User: The target is a tail protein from a viral metagenome: MALSETYAGNIVVVASPFEFSAKASGALNEGRVVQLNTAVTNLVEGVPCVQQADANSATPIGYVDSDWEANDMCVVYKGGIARLEDSGTGITISERVMCDSDGKIKTYASGTSGAIVGVALETISASAFGQVFVNISYNTDVA
The starting antibody Fv is: VH: QVQLVESGPGRVKPSQTLSLTCTVSGDSIDDKYLSWNWIRQPAGKELEWIGRIFYYGYTAYNPSLKSRVTISVDRSKNEFSLTLNSVTAADTAVYFCGRRYNGRGIDYWGQGTLVTVSS VL: AIQMTQSPSTLSASVGDRVTITCRASQDIERKLAWYQQKPGKAPKLLIYDASTLQSGVPTRFSGSGSGTEFTLTISSLQPDDFASYYCQQYYSSSTFGRGTKVEIK

Predicted structure:
Amino acid sequence: MALSETYAGNIVVVASPFEFSAKASGALNEGRVVQLNTAVTNLVEGVPCVQQADANSATPIGYVDSDWEANDMCVVYKGGIARLEDSGTGITISERVMCDSDGKIKTYASGTSGAIVGVALETISASAFGQVFVNISYNTDVA
Amino acid sequence: QVQLVESGPGRVKPSQTLSLTCTVSGDSIDDKYLSWNWIRQPAGKELEWIGRIFYYGYTAYNPSLKSRVTISVDRSKNEFSLTLNSVTAADTAVYFCGRRYNGRGIDYWGQGTLVTVSS
Amino acid sequence: AIQMTQSPSTLSASVGDRVTITCRASQDIERKLAWYQQKPGKAPKLLIYDASTLQSGVPTRFSGSGSGTEFTLTISSLQPDDFASYYCQQYYSSSTFGRGTKVEIK
């Protein structure tokens, strides 16, 4: 893999590559958060299998910045500034965000058991894409 | 102005290997959101997707052809290639190369090259 | 593999007619569907992707609709240039094309 040519692409912001290869269990859509497909307990072609994250996912592992077909060897990003899709409720600048259905994002709600995906860098209209500083935190306090 | 041009022999003998190259101009093959596709069409028949490659080497193939197909990329020449082993008359078709942005259709096609499998 | 059932296989129409072509997928493919036009001896031309998004440079008389398993290409007022074959393509997994619809002059 030619590290320098691809990592410097549009990453405007990113100091280093925070990416890994995975096998898409189903189609993945641009701007969606992903989690492991736990029904596949072994690596496939040497990489983990991923799916779009469930609502309130406790174990998101990254996001995709492009569409991928089911069974593609896809690229998953685990940090940086991402364009992620709002689930339909809208998000205010600086709010922490978490997974909603199909790997979309929503405002983190206190008392929820899901992981925090990151912080919104702008106000994001309902169902729109918006910039999120991704820094996944798995051990959020809940009930 | 993106252009794709297929090249290769127009005739291949049965049981031999079909090899084609697509030369890409007006665009860089080194785009992670683009995949480089091969599609074929026998005379008077439907289009059949053969497979695709990303510049970083990942390939996806039509399951019905997977055992015989290899697609490769030469980044220094801005080209990608198709190899189809053990050809028969059923492999006679017009072969197209095509560019596809992830999440979209194939927006640039080569003009196609006829490959005839015959003695 | 995802099968694409395209209908009709042949359609006779006159200039000015509203033409409708359908594709049915054997499983839910979301909106991962493209439509192509192909004239004899030429490469296909992309008309529509993501089920309903019109490709740049394609006349607005072409439109697409549908999601899931049922998809439709509509030509609102058929023009002489539109007599051609039309193909749908799913790109949810391992890309497959429909068998095509030939639109012929009546």
Where do they meet?

Reply: Mainly along the target's acidic loop from Asp65 to Ala70 and the strand after it. VH Arg52 forms salt bridges with target Glu69 and Asp72, VH Arg100 with Glu69, and VL Lys32 with Asp67. VH Phe54 rests on target Trp68, VH Tyr58 on Met73, and VL Tyr92 on Ala27 and Ala70.

All structures and effects on binding here are computed from a model's assessment of the interface, not measured. Numbering is sequential along each chain, and residues without a VH or VL label belong to the target. The parent sequence is the best design so far.

User: What happens with VH F54R and VL E30W?

Reply: Predicted affinity increases greatly, and this mutant becomes the parent sequence. In CDR-H2, VH Arg54 keeps the phenylalanine's contact with target Trp68 and adds a salt bridge to Asp72. In CDR-L1, VL Trp30 lies against target Ala27 and Asn29, which the glutamate only grazed. Both mutations make the binder less negative, which plausibly suits this acidic site, but their contributions cannot be separated.

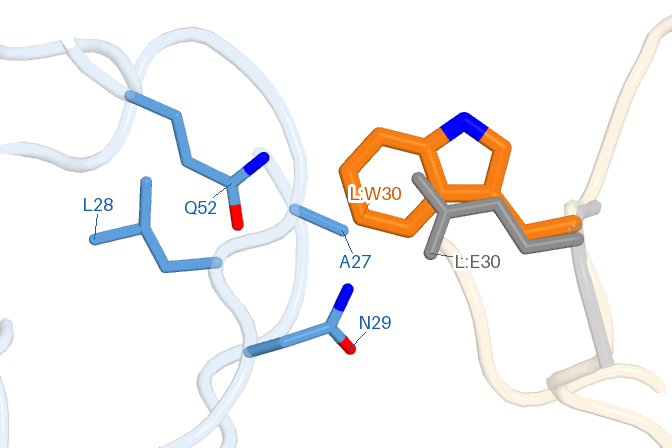
VL E30W is shown with the old side chain in gray, the new one in orange, and target Ala27, Leu28, Asn29 and Gln52 in blue. The close-ups each come from a single predicted structure, whose polar contacts are dashed; the discussion ignores those that don't recur across predictions.

User: What about VH Y56K, R100H and Y101N?

Reply: Predicted binding is improved, so all three join the parent sequence. VH Lys56 trades the tyrosine's hydrogen bond to the target Met73 backbone for a salt bridge with Glu19 and packing against Val75. In CDR-H3, VH His100 gives up the salt bridge to Glu69, while VH position 101 has no stable contact before or after.

The pose also shifts: VH Lys32 now pairs with target Asp65, VH Arg54 hydrogen-bonds to the Asp67 backbone, and VH Tyr58 to Ser21. The gain may come from the new lysine, the rearrangement or both.

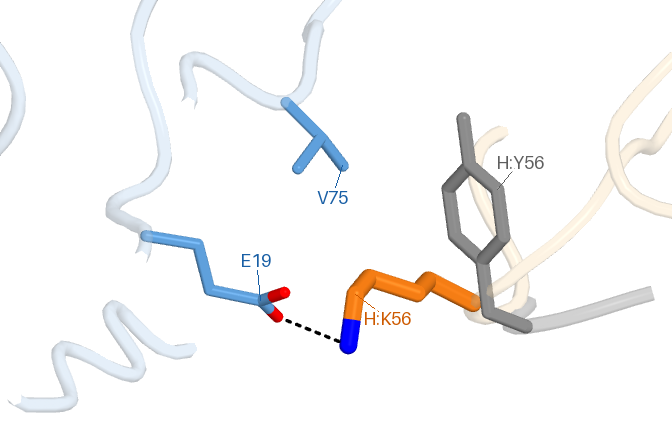
VH Y56K is shown near target Glu19 and Val75, with the old binder laid onto the new pose.

User: How do VH G57V and A60N fare?

Reply: The modelled interaction gets weaker. VH Asn60 settles against target Asp72, which the alanine hardly reached, and VH position 57 stays out of steady contact. However, VH Lys56 loses its packing with Val75, and VH Tyr58 with Trp68 and Cys74. Replacing a flexible glycine between those two residues may distort CDR-H2.

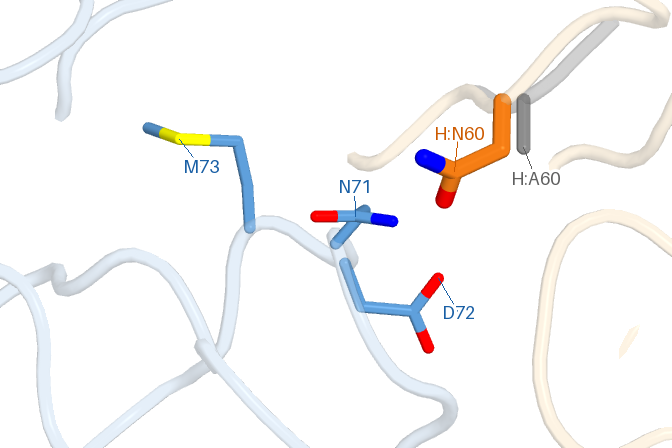
VH A60N is shown beside target Asn71, Asp72 and Met73.

User: And VH R54W with G103D?

Reply: The calculation strongly disfavors this mutant. No reliable pose emerges, so its contacts are unknown. In the parent sequence, VH Arg54 bonds to the target Asp67 backbone and leans on Trp68, while VH Gly103 just brushes Asp67. A rigid tryptophan may not fit where the arginine does, and the new aspartate could repel Asp67.

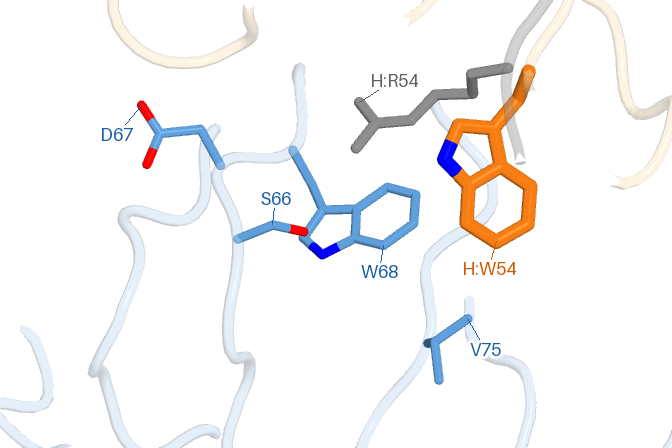
VH R54W is overlaid on the parent pose near target Ser66, Asp67, Trp68 and Val75.

User: What do VH Y58E and Y61N do?

Reply: Predicted affinity decreases sharply, and the binder cannot be placed with confidence. VH Tyr58 normally covers target Trp68, Met73, Cys74 and Val75, whereas VH Tyr61 has no lasting contact. The likelier cause is therefore the exchange of an aromatic ring for a charge on a largely hydrophobic patch.

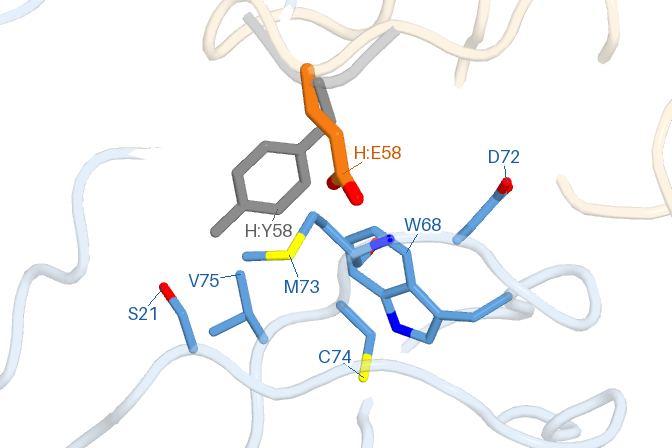
VH Y58E is overlaid on the parent pose near target Ser21, Trp68 and Asp72 to Val75.

User: What about VH N102G with VL Y91N and Y92H?

Reply: Predicted binding is greatly reduced, with no dependable structure to inspect. In the parent sequence, VH Asn102 hydrogen-bonds to target Glu30 and the Asp67 backbone. In CDR-L3, VL Tyr92 lies across target Gly26, Ala27 and Ala70, while VL Tyr91 only skims Glu69. Glycine cannot supply side-chain hydrogen bonds and histidine offers a smaller ring, so two parts of the interface may suffer together.

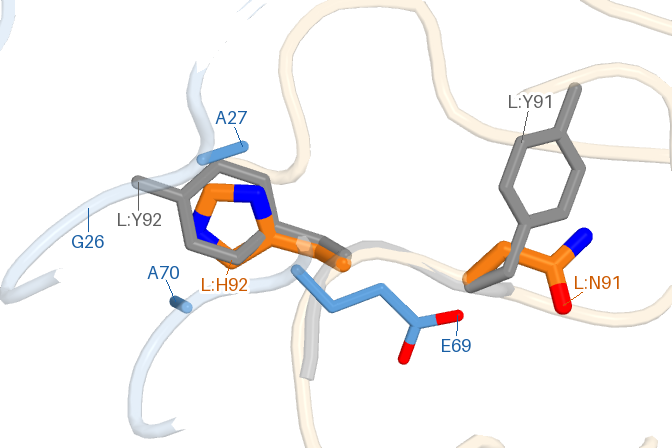
VL Y92H and Y91N are overlaid on the parent pose near target Gly26, Ala27, Glu69 and Ala70.

User: How about VH Y33N, R54K and G103N?

Reply: Predicted binding is essentially unchanged, and the parent sequence stays. In CDR-H1, VH Asn33 loses most of the tyrosine's contact with target Ser66. VH Lys54 reproduces the arginine's contacts with Asp67 and Trp68 and adds a hydrogen bond to Ser66, while the VH Asn103 backbone bonds to Asp67. Lysine, also long and positive, seems a workable substitute, although gains and losses could be cancelling.

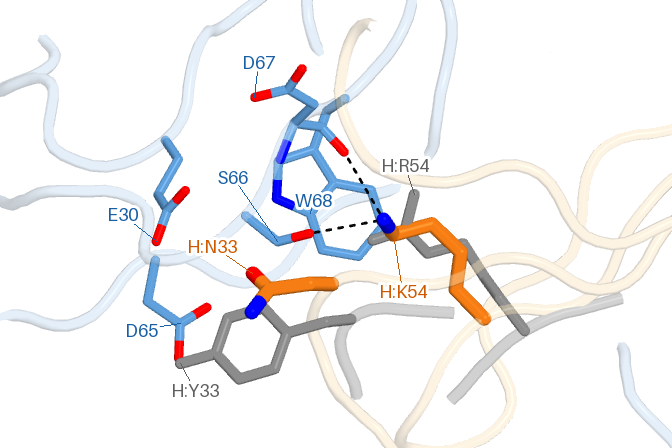
VH R54K and Y33N are shown with target Glu30 and Asp65 to Trp68.

User: What follows from VH G57M and Y58K?

Reply: The modelled interaction gets much weaker. VH Lys58 still reaches target Trp68 and Met73 but lacks the tyrosine's contacts with Ser21, Cys74 and Val75, suggesting that a thin chain cannot cover this patch as a ring does. VH Met57 finds no steady partner. Elsewhere, VL Arg31 comes close to the like charge of target Arg32.

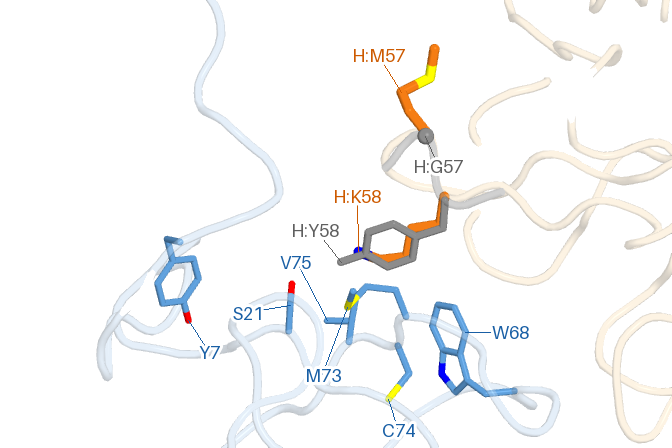
VH Y58K and G57M are shown with target Tyr7, Ser21, Trp68 and Met73 to Val75.

User: And VH D30M and G57D with VL Y92D?

Reply: Predicted affinity decreases. Neither VH position makes a stable target contact before or after. VL Asp92 keeps the backbone-to-backbone hydrogen bond with target Ala70, but loses the tyrosine's packing and its bond to the Ala27 backbone. VL Trp30 also comes away from Ala27 and Gln52, so the tyrosine may help seat that residue too.

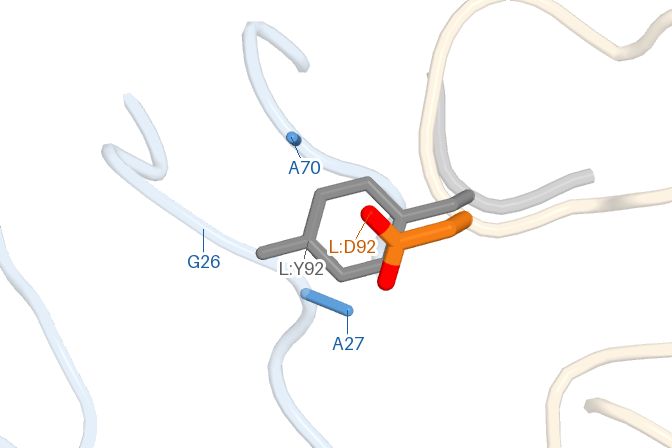
VL Y92D is shown beside target Gly26, Ala27 and Ala70.

User: What if VH Y58E is paired with VL Y92V?

Reply: This pair is heavily disfavored by the calculation, and its pose is uncertain. It removes both the ring over target Trp68 and Met73 to Val75 and the ring over Gly26, Ala27 and Ala70. Glutamate is probably too polar for the former surface, and valine may be too short to span the latter.

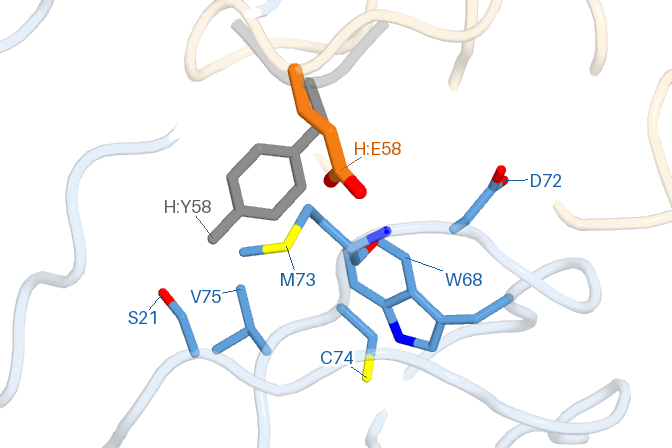
VH Y58E is superimposed on the parent pose beside target Ser21, Trp68 and Asp72 to Val75.

User: What about VH Y58F and VL S93N?

Reply: Predicted affinity stays about level, so neither mutation is carried forward. VH Phe58 loses the hydrogen bond to target Ser21 but retains the packing against Trp68, Met73, Cys74 and Val75. This suggests that the ring matters more than its hydroxyl. VL Asn93 still touches target Ala70 without the serine's hydrogen bonds to Ala70 and Asn71, so those also appear dispensable.

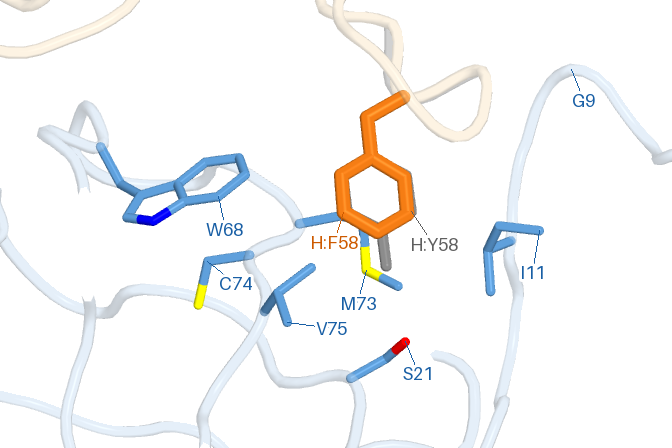
VH Y58F is shown among target residues including Ser21, Trp68 and Met73 to Val75.

User: And VH Y58G with VL S93G?

Reply: Predicted binding is severely reduced, and the model settles on no trustworthy arrangement. Glycine removes the VH ring that covers target Trp68 and its neighbours, along with the VL side chain beside Ala70 and Asn71. Since the previous mutant tolerates losing the hydrogen bonds at these positions, lost packing or extra loop flexibility is the likelier explanation.

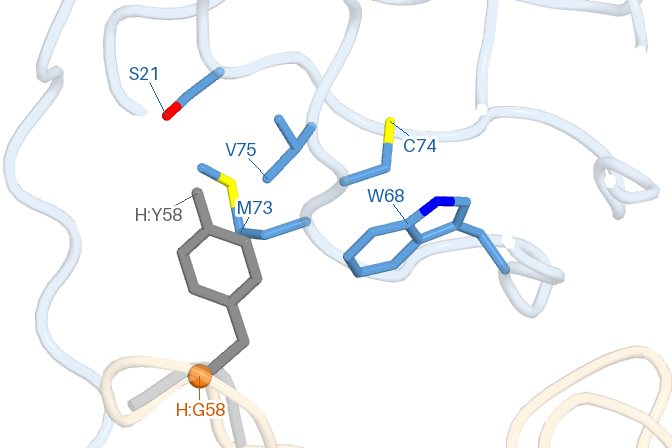
VH Y58G is overlaid on the parent pose near target Ser21, Trp68 and Met73 to Val75.

User: How does VH T59H with VL Y91K and Y92L do?

Reply: The modelled interaction becomes far weaker. VH His59 gains contacts with target Gly9 and Asn10, and VL Lys91 remains as marginal to Glu69 as the tyrosine was. VL Leu92 retains only the backbone bond to Ala70, and VL Trp30 again loses Ala27 and Gln52. The new VH contacts apparently cannot make up for the lost VL packing.

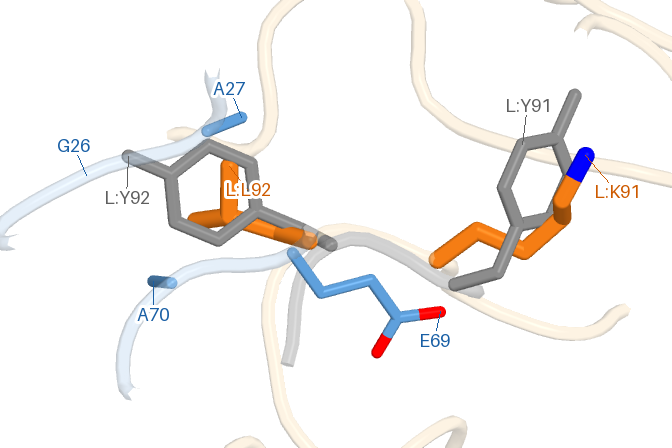
VL Y92L and Y91K are shown with target Gly26, Ala27, Glu69 and Ala70.

User: What do VH Y33W and I53F change?

Reply: Predicted binding is about the same, leaving the parent sequence in place. VH Trp33 rests on target Ser66 as the tyrosine does, and VH position 53 has no steady contact in either form. Nearby, VH Tyr55 gains packing with Trp68 while VH Lys56 loses Val75. Both mutated positions seem to have room for a larger side chain.

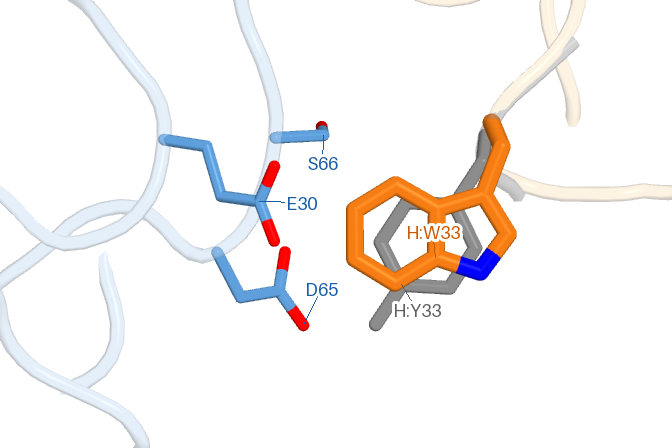
VH Y33W is shown beside target Glu30, Asp65 and Ser66.

User: What about VH Y33H and Y58V with VL Y92W?

Reply: Predicted affinity decreases steeply, and the new contacts cannot be assigned reliably. VH Tyr33, which touches target Ser66, has tolerated other replacements, so suspicion falls on the other two mutations. VH Val58 probably covers too little of the Trp68 patch, and VL Trp92 may fit poorly against Gly26, Ala27 and Ala70, though neither effect is isolated.

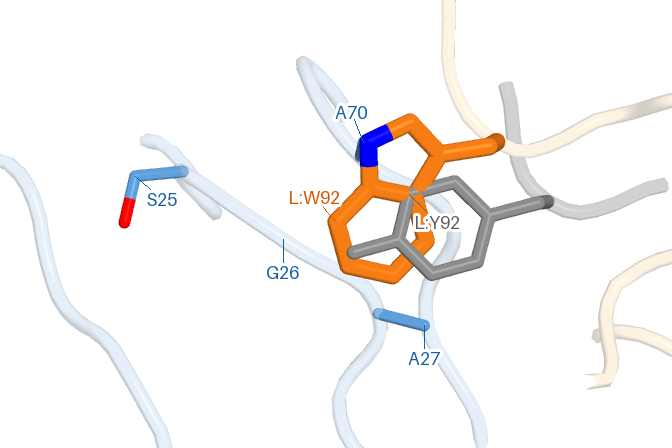
VL Y92W is shown with target Ser25, Gly26, Ala27 and Ala70.

User: And VH R54G with VL K32R?

Reply: The mutant is strongly disfavored by the calculation and has no well-defined pose. Glycine removes the VH side chain that reaches target Asp67 and Trp68. VL Lys32 normally hydrogen-bonds to Asn29 and pairs with Asp67; arginine keeps that charge but changes its shape. The glycine alone could explain the loss, so the arginine's effect remains open.

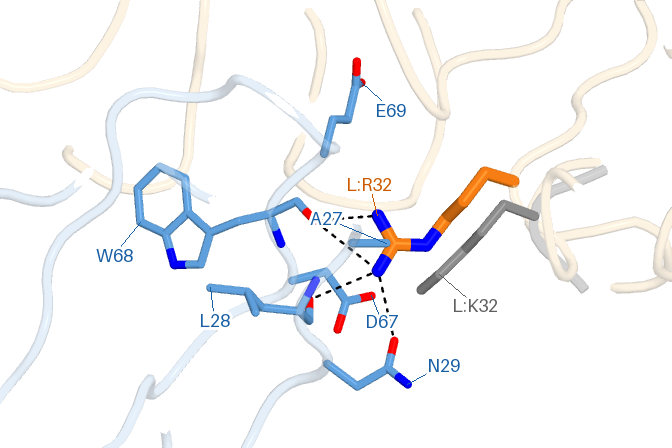
VL K32R is shown with target Ala27 to Asn29 and Asp67 to Glu69.

User: What happens with VH R52W and VL K32N?

Reply: The modelled interaction gets much weaker, with no convincing placement on the target. In the parent sequence, VH Arg52 pairs with target Glu69 and Asp72, and VL Lys32 with Asp67. Neutral replacements cannot form those salt bridges, which probably accounts for much of the loss, though tryptophan's bulk may add to it.

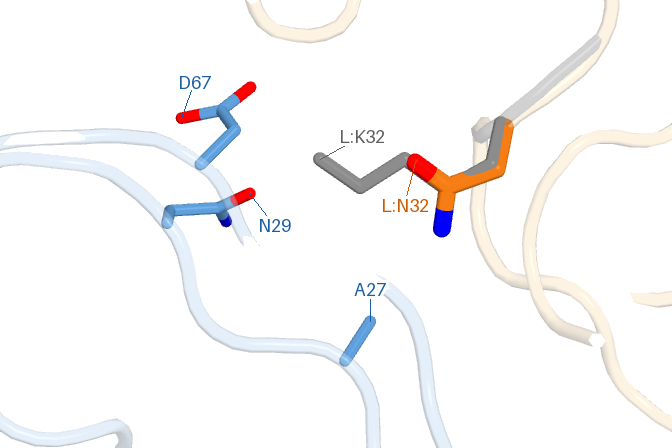
VL K32N is overlaid on the parent pose near target Ala27, Asn29 and Asp67.

User: Which design is best overall?

Reply: The one carrying VH F54R, Y56K, R100H and Y101N with VL E30W. Its predicted binding is greatly improved over the start, and its interface is modelled with confidence.

Its sequence is: VH: QVQLVESGPGRVKPSQTLSLTCTVSGDSIDDKYLSWNWIRQPAGKELEWIGRIRYKGYTAYNPSLKSRVTISVDRSKNEFSLTLNSVTAADTAVYFCGRHNNGRGIDYWGQGTLVTVSS VL: AIQMTQSPSTLSASVGDRVTITCRASQDIWRKLAWYQQKPGKAPKLLIYDASTLQSGVPTRFSGSGSGTEFTLTISSLQPDDFASYYCQQYYSSSTFGRGTKVEIK

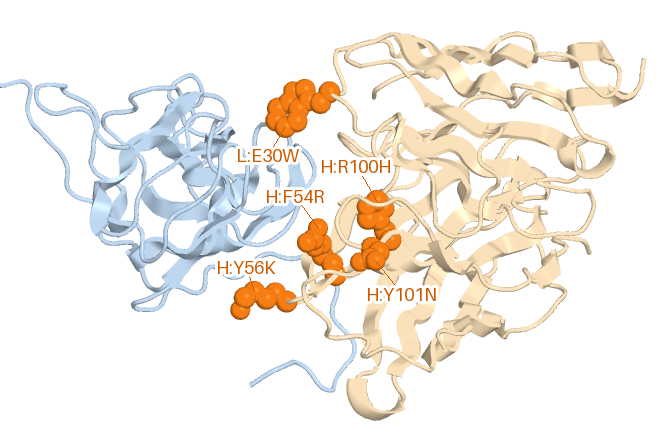
The final complex is shown with the target in pale blue, the binder in pale orange, and side chains that differ from the start as orange spheres.

User: What does this target want from a binder?

Reply: The predictions favor positive side chains facing its acidic residues: VH Arg52 at target Glu69 and Asp72, VL Lys32 at Asp67, VH Lys32 at Asp65, and VH Lys56 at Glu19. They also favor arginine or lysine at VH 54, with the polar VH Asn102 alongside the same target loop.

Around those charges, the calculation prefers aromatic packing: tyrosine or phenylalanine at VH 58 over target Trp68 and Met73 to Val75, and VL Tyr92 and VL Trp30 around Ala27. VH 33 and VL 93 appear more permissive.

The predictions argue against nonaromatic residues at VH 58, replacing VL Tyr92 or VH Gly57, and removing the positive charges at VH 52, VH 54 or VL 32. Because every mutant combines mutations, these single-position preferences remain inferences.